# Side-chain replacements in an antibody against a plasmid killer protein

The target, an alphaproteobacterial plasmid maintenance system killer: MREFQSFDRQGWKRLEILDAAMSLADLAGLPSNRLEALKGDRAGQYSVRINQQWRICFEWAASARGPSHVEIVDYH

The starting antibody Fv: VH: QVQLVQSGAELKKPGSSVKVSCKASGYTSIIIDINWVKQAPGQGLEWIGRIVIDLDITHYNQDFKDKATLTVDKSTNTAYMELSSLRSEDTAVYYCARSGADGKYDWGQGTLVTVSS VL: DIQMTQSPSTLSASVGDRVTITCKASENIEDYLSWYQQKPGKAPKLLIYGADSLETGVPSRFSGSGSGTDFTLTISSLQPDDFATYYCGQGYDEPLTFGQGTKVEVK

Backbone model:
Amino acid sequence: MREFQSFDRQGWKRLEILDAAMSLADLAGLPSNRLEALKGDRAGQYSVRINQQWRICFEWAASARGPSHVEIVDYH
Amino acid sequence: QVQLVQSGAELKKPGSSVKVSCKASGYTSIIIDINWVKQAPGQGLEWIGRIVIDLDITHYNQDFKDKATLTVDKSTNTAYMELSSLRSEDTAVYYCARSGADGKYDWGQGTLVTVSS
Amino acid sequence: DIQMTQSPSTLSASVGDRVTITCKASENIEDYLSWYQQKPGKAPKLLIYGADSLETGVPSRFSGSGSGTDFTLTISSLQPDDFATYYCGQGYDEPLTFGQGTKVEVK
Repeated sequence: MREFQSFDRQGWKRLEILDAAMSLADLAGLPSNRLEALKGDRAGQYSVRINQQWRICFEWAASARGPSHVEIVDYH
Repeated sequence: QVQLVQSGAELKKPGSSVKVSCKASGYTSIIIDINWVKQAPGQGLEWIGRIVIDLDITHYNQDFKDKATLTVDKSTNTAYMELSSLRSEDTAVYYCARSGADGKYDWGQGTLVTVSS
Repeated sequence: DIQMTQSPSTLSASVGDRVTITCKASENIEDYLSWYQQKPGKAPKLLIYGADSLETGVPSRFSGSGSGTDFTLTISSLQPDDFATYYCGQGYDEPLTFGQGTKVEVK
């Protein structure tokens, strides 16, 4: 259960960081976010890292004040 | 497969500048977070800065903000580092290193820049 | 800035020894810790990422452990190819920083 507790805390922390960000540049300023712009089926989306398995995918329209369509994705 | 290929060694005179390239290939994402690292002869590793290619976001180590300029060519997925006003202490091997969401760092082969009078 | 302190700075060992290198971060860096091996004239080679994940092609005698501030690289049975300098590096926050290195040399 420690593994599940660690995942919950890491996921919670990343969601709070994402929610507090004022721009994509804010997200990029913390390298542990591992900010990426996605390709292919997810073109137009971005992601930040939770851990080795999970990422948060989201959209950020030009001039938007925050992310939208936030989804936790299994990246393995 | 992910690869970072750097430009070749440079021999430069003091006061000149040099531009080192780092071509990234094999990535499935169009954002590449490219870091630059200096290793002077017999020394450890020192982070210069990073650039996120598709977002044109550039951050510098304060110690290098007046020495290095990082740029990107999105059409070729190539990052560049320009070192200005070269001095003997700029002699080093310079590495590019990519970090991605998988948590791995992929390193280029290094570029030796030698500054001699 | 997050300081990374390795110990020891130099380690003399024989083939077959169990080698332990430690890395301490001045702040909590979660699992954003990598271990590198470097031989003279070569680029650093990634061994361990995410504190404890073994990079593809790296022998299983290498392992990493720890999280937060205290991390360990272990070589379970040292081989001739393992004499090298080892670095830890953190990727949690800017500026990205590295330990000063640990040289593992023949006893």

The site centers on a target loop around Arg34 and Glu36, flanked by helical Lys13 and Arg14 and strand residue Arg49. Numbering runs sequentially along each chain. All structures and changes in binding come from computation, not experiment. Each variant is compared with the working design, the best so far.

## Heavy-chain alanine 101 to proline, light-chain tyrosine 32 to valine

Ala101's backbone hydrogen-bonds to target Glu36, and Tyr32 to target Arg14, Ser32 and Arg49. With these replacements, predicted binding improves, and both carry forward. Pro101 packs against target Glu36 and makes a backbone hydrogen bond to Arg55, while Val32 only grazes the target. Proline may stiffen the loop usefully, but neither replacement is tested alone.

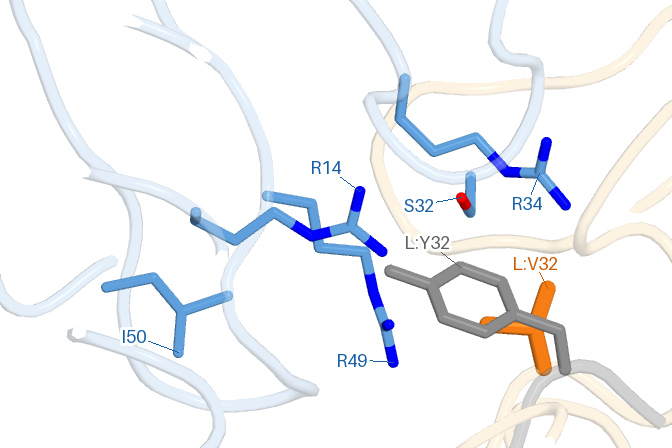
Light-chain tyrosine 32 (gray) to valine (orange), with target Arg14, Ser32, Arg34 and Arg49 (blue). Only one of the repeated predictions is pictured each time, with dashes for its possible hydrogen bonds; the text counts only contacts that most of the models share.

## Light-chain glutamate 30 to glycine and glutamate 94 to phenylalanine

Glu30 forms salt bridges with target Lys13 and Arg14; Glu94 rests on target Pro31. This pair is predicted to weaken binding greatly. No reliable pose emerges, though removing an acid beside a basic patch is a plausible cause.

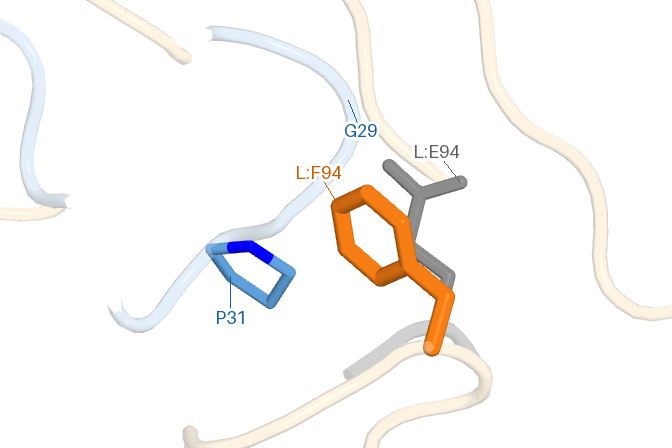
Light-chain glutamate 94 to phenylalanine, with target Gly29 and Pro31.

## Light-chain glycine 50 to isoleucine and aspartate 93 to tyrosine

Gly50 skims target Arg49 and Gln52, and Asp93 lies against target Leu30. The variant is expected to bind much more weakly. Both new side chains pack on those same neighbors, so the contacts do not explain the loss.

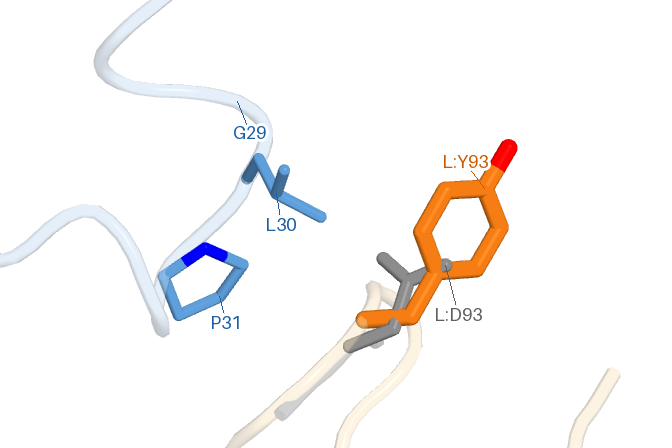
Light-chain aspartate 93 to tyrosine, with target Gly29, Leu30 and Pro31.

## Light-chain glutamate 30 and aspartate 31 to asparagine, glycine 91 to arginine

Glu30 pairs with target Lys13 and Arg14, Asp31 pairs with target Arg49, and Gly91 brushes target Pro31, Ser32 and Arg34. Introducing these replacements sharply lowers predicted affinity and leaves the pose uncertain. Losing two acids and adding a base probably suits this positive surface poorly.

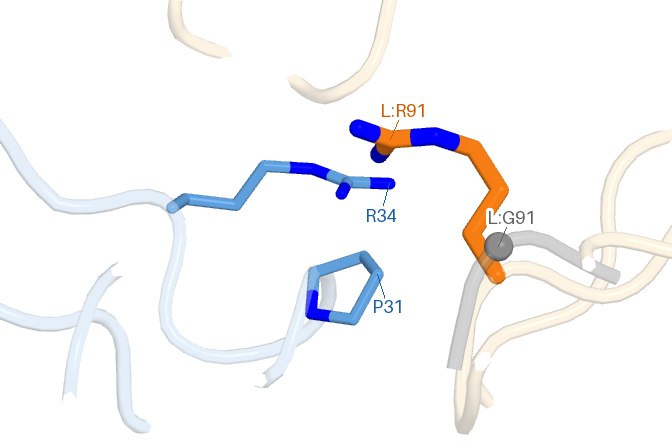
Light-chain glycine 91 to arginine, overlaid on the earlier pose, with target Pro31 and Arg34.

## Heavy-chain isoleucine 57 to threonine, light-chain tyrosine 92 to arginine

Ile57 packs against target Ala25. Tyr92 hydrogen-bonds to target Lys13 and the backbone of Ser32. With these changes, modelled binding is far worse, and no dependable pose is found. An arginine near target Lys13 and Arg14 may be repelled.

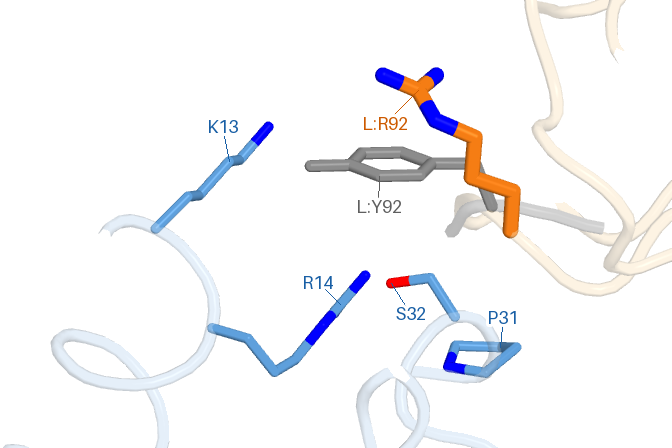
Light-chain tyrosine 92 to arginine, with target Lys13, Arg14 and Ser32.

## Heavy-chain isoleucine 57 to tyrosine and glycine 103 to proline, light-chain valine 32 to tyrosine

Ile57 contacts target Ala25, Gly103 grazes target Arg34, and Val32 scarcely reaches target Ser32, Arg34 and Arg49. This combination is predicted to improve binding greatly and becomes the working design. Tyr57 packs on target Gly29 and Pro103 on target Arg49. The restored Tyr32 again packs against and hydrogen-bonds to target Ser32 and Arg49. A stiffer loop and fuller packing may both contribute, but their shares are unknown.

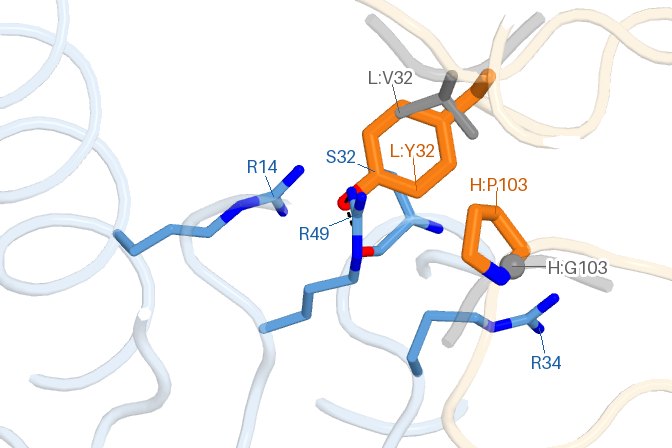
Light-chain valine 32 to tyrosine and heavy-chain glycine 103 to proline, with target Ser32, Arg34 and Arg49.

## Heavy-chain proline 101 to arginine and tyrosine 105 to phenylalanine, light-chain glutamate 30 to glycine

Pro101 contacts target Glu36 and Arg55, Tyr105 now skims target Arg34, and Glu30 pairs with target Lys13 and Arg14. The variant is expected to bind far more weakly. Arg101 forms a salt bridge with target Glu36 and packs on Tyr75, but the Arg55 bond and Glu30's salt bridges disappear. Those losses may outweigh the new ion pair.

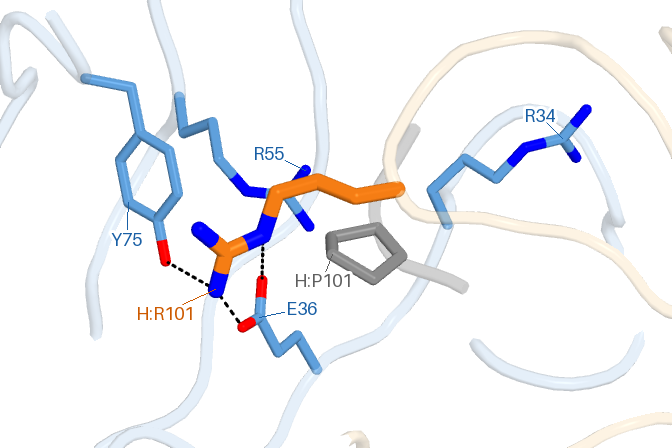
Heavy-chain proline 101 to arginine, with target Glu36, Arg55 and Tyr75.

## Heavy-chain isoleucine 30 to threonine and aspartate 33 to glycine, light-chain tyrosine 32 to phenylalanine

Ile30 packs on target Ala37 and Lys39, Asp33 has no stable target contact, and Tyr32 bonds to target Ser32 and Arg49. These replacements markedly reduce predicted affinity. Phe32 still packs but lacks the hydrogen-bonding hydroxyl, Thr30 makes only glancing contact, and Gly33 makes no steady one. Heavy-chain Thr28 also loses its backbone bond to target Lys39, suggesting a wider loosening.

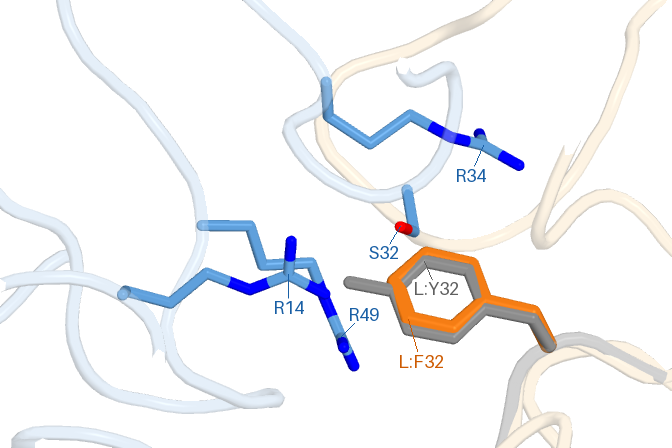
Light-chain tyrosine 32 to phenylalanine, with target Ser32, Arg34 and Arg49.

## Heavy-chain aspartate 33 to tyrosine and leucine 55 to valine

Asp33 makes no lasting target contact, while Leu55 packs against target Leu24. With both replaced, modelled binding is worse. Tyr33 hydrogen-bonds to the backbone of target Leu35, and Val55 packs on target Ala25 instead. These contacts offer no clear explanation.

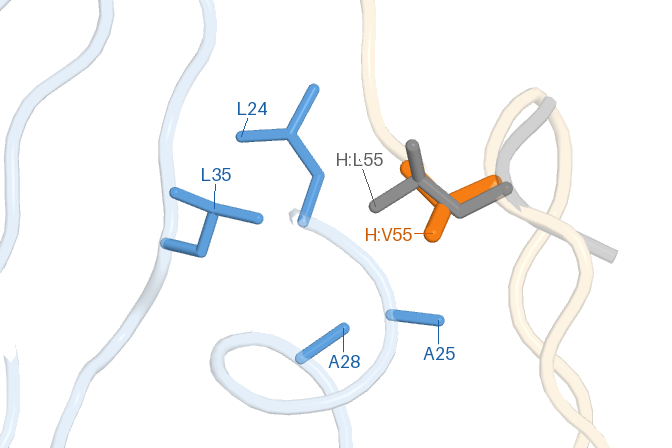
Heavy-chain leucine 55 to valine, with target Leu24 and Ala25.

## Heavy-chain tyrosine 57 to isoleucine and proline 101 to arginine

Tyr57 lies on target Gly29; Pro101 contacts target Glu36 and Arg55. This pair is predicted to weaken binding. Ile57 returns to target Ala25, and Arg101 again gains the Glu36 salt bridge while losing the Arg55 bond. Heavy-chain residues 28, 30 and 31 also lose contacts, so the neighboring loop may be displaced.

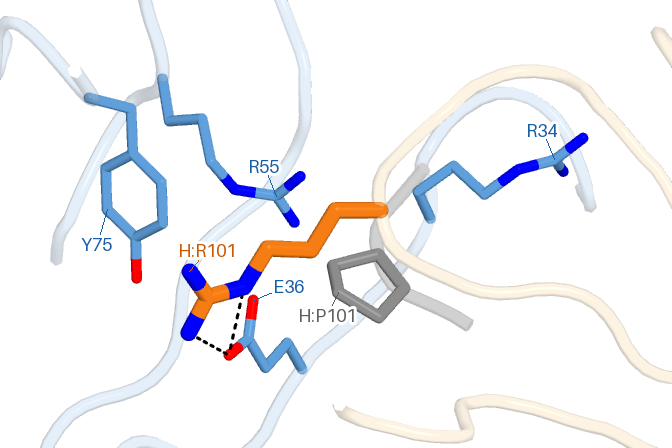
Heavy-chain proline 101 to arginine, with target Arg34, Glu36, Arg55 and Tyr75.

## Heavy-chain aspartate 33 to leucine, light-chain serine 53 to threonine

Asp33 has no persistent target partner, and Ser53 hydrogen-bonds to target Gln52. Binding is expected to be much weaker, and the pose is unresolved. Every variant replacing Asp33 has fared worse, hinting at an indirect role, perhaps offsetting nearby positive charge.

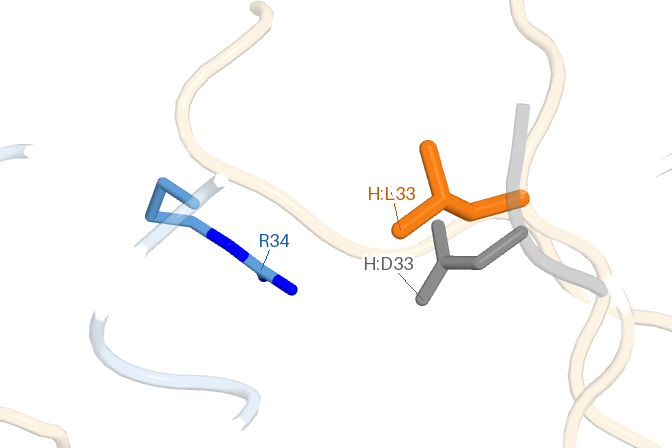
Heavy-chain aspartate 33 to leucine, overlaid on the earlier pose, with target Arg34.

## Heavy-chain proline 101 to asparagine, light-chain tyrosine 32 to threonine and glycine 91 to serine

Pro101 contacts target Glu36 and Arg55, Tyr32 engages target Ser32 and Arg49, and Gly91 skims target Pro31 and Ser32. Introducing these changes lowers predicted affinity. Asn101 keeps the Arg55 bond and adds one to target Glu36, and Ser91 bonds to target Arg34. Thr32 no longer reaches target Arg49, however, and the new bonds may not repay the lost ring and proline.

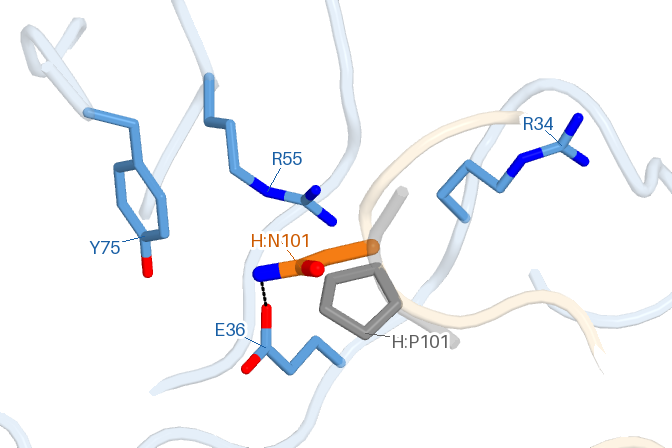
Heavy-chain proline 101 to asparagine, with target Glu36 and Arg55.

## Heavy-chain tyrosine 57 to serine and proline 101 to leucine, light-chain aspartate 31 to tyrosine

Tyr57 rests on target Gly29, Pro101 contacts target Glu36 and Arg55, and Asp31 pairs with target Arg49. With all three replaced, modelled binding is far worse and the pose uncertain. Lost packing, rigidity or charge could each be responsible.

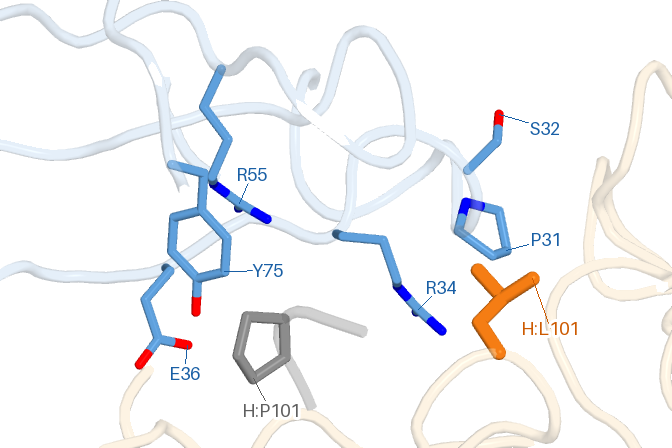
Heavy-chain proline 101 to leucine, overlaid on the earlier pose, with target Glu36 and Arg55.

## Heavy-chain serine 29 to tyrosine, light-chain serine 53 to histidine

Ser29 brushes target Glu36 and Lys39, while Ser53 hydrogen-bonds to target Gln52. This pair is predicted to leave binding about the same and is not carried forward. Tyr29 only grazes target Lys39; His53 keeps the Gln52 bond and adds packing. Both positions seem to have room for larger side chains.

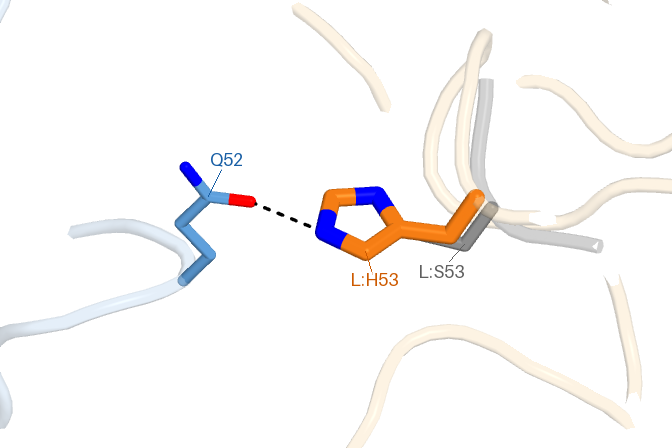
Light-chain serine 53 to histidine, with target Gln52.

## Heavy-chain tyrosine 57 to arginine, light-chain tyrosine 92 to isoleucine

Tyr57 packs on target Gly29, and Tyr92 bonds to target Lys13 and Ser32. The variant is expected to bind much more weakly and has no trustworthy pose. Neither arginine nor isoleucine appears to substitute for Tyr92, although position 57 changes in both cases.

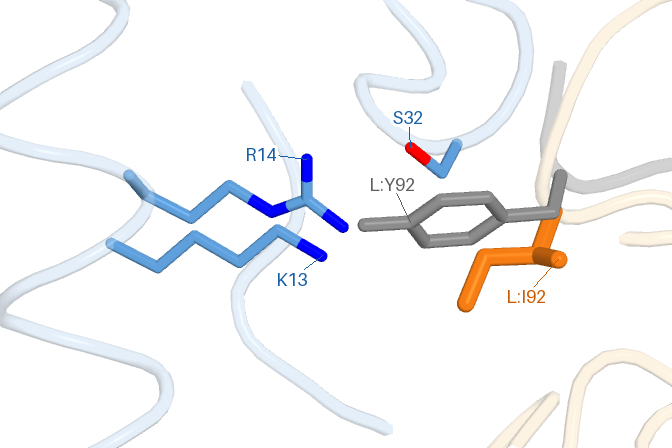
Light-chain tyrosine 92 to isoleucine, with target Lys13, Arg14 and Ser32.

## Heavy-chain isoleucine 31 to tyrosine, light-chain tyrosine 32 to leucine

Ile31 nestles against target Leu35, Glu36, Ala37 and Tyr46, while Tyr32 engages target Ser32 and Arg49. These replacements greatly decrease predicted affinity. Tyr31 retains only target Leu35, and Leu32 only packing on target Ser32. The ring probably fits isoleucine's niche poorly, and leucine's side chain cannot hydrogen-bond.

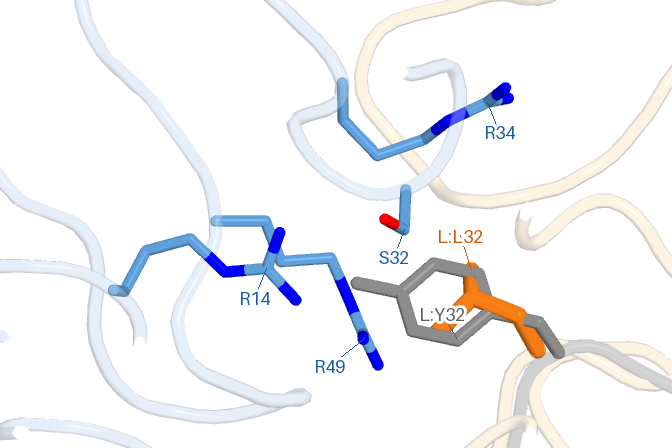
Light-chain tyrosine 32 to leucine, with target Ser32 and Arg49.

## What this target wants from a binder

The best design overall: VH: QVQLVQSGAELKKPGSSVKVSCKASGYTSIIIDINWVKQAPGQGLEWIGRIVIDLDYTHYNQDFKDKATLTVDKSTNTAYMELSSLRSEDTAVYYCARSGPDPKYDWGQGTLVTVSS VL: DIQMTQSPSTLSASVGDRVTITCKASENIEDYLSWYQQKPGKAPKLLIYGADSLETGVPSRFSGSGSGTDFTLTISSLQPDDFATYYCGQGYDEPLTFGQGTKVEVK

It differs from the start by heavy-chain Tyr57, Pro101 and Pro103. Its modelled interface is confident, and its predicted binding is far stronger.

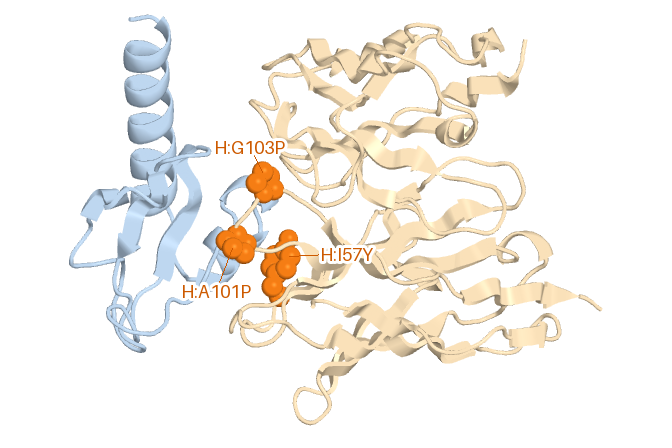
The final complex, target pale blue and binder pale orange, with changed side chains as orange spheres.

On the light chain, the predictions favor acids at 30 and 31, facing target Lys13, Arg14 and Arg49. They also favor tyrosines at 32 and 92, which combine packing with hydrogen bonds around target Ser32, although one improved variant lacks Tyr32.

On the heavy chain, they favor isoleucines at 30 and 31 against the target loop around Ala37, tyrosine at 57 over target Gly29, and prolines at 101 and 103 against target Glu36 and Arg49. Heavy-chain 29 and light-chain 53 appear more permissive.

Because replacements always come in groups, these preferences remain inferences. The predictions argue against removing the light-chain acids, adding arginine near the target's basic patch, replacing heavy-chain Asp33 merely because it lacks contacts, or trading Pro101 for an extra salt bridge or hydrogen bond.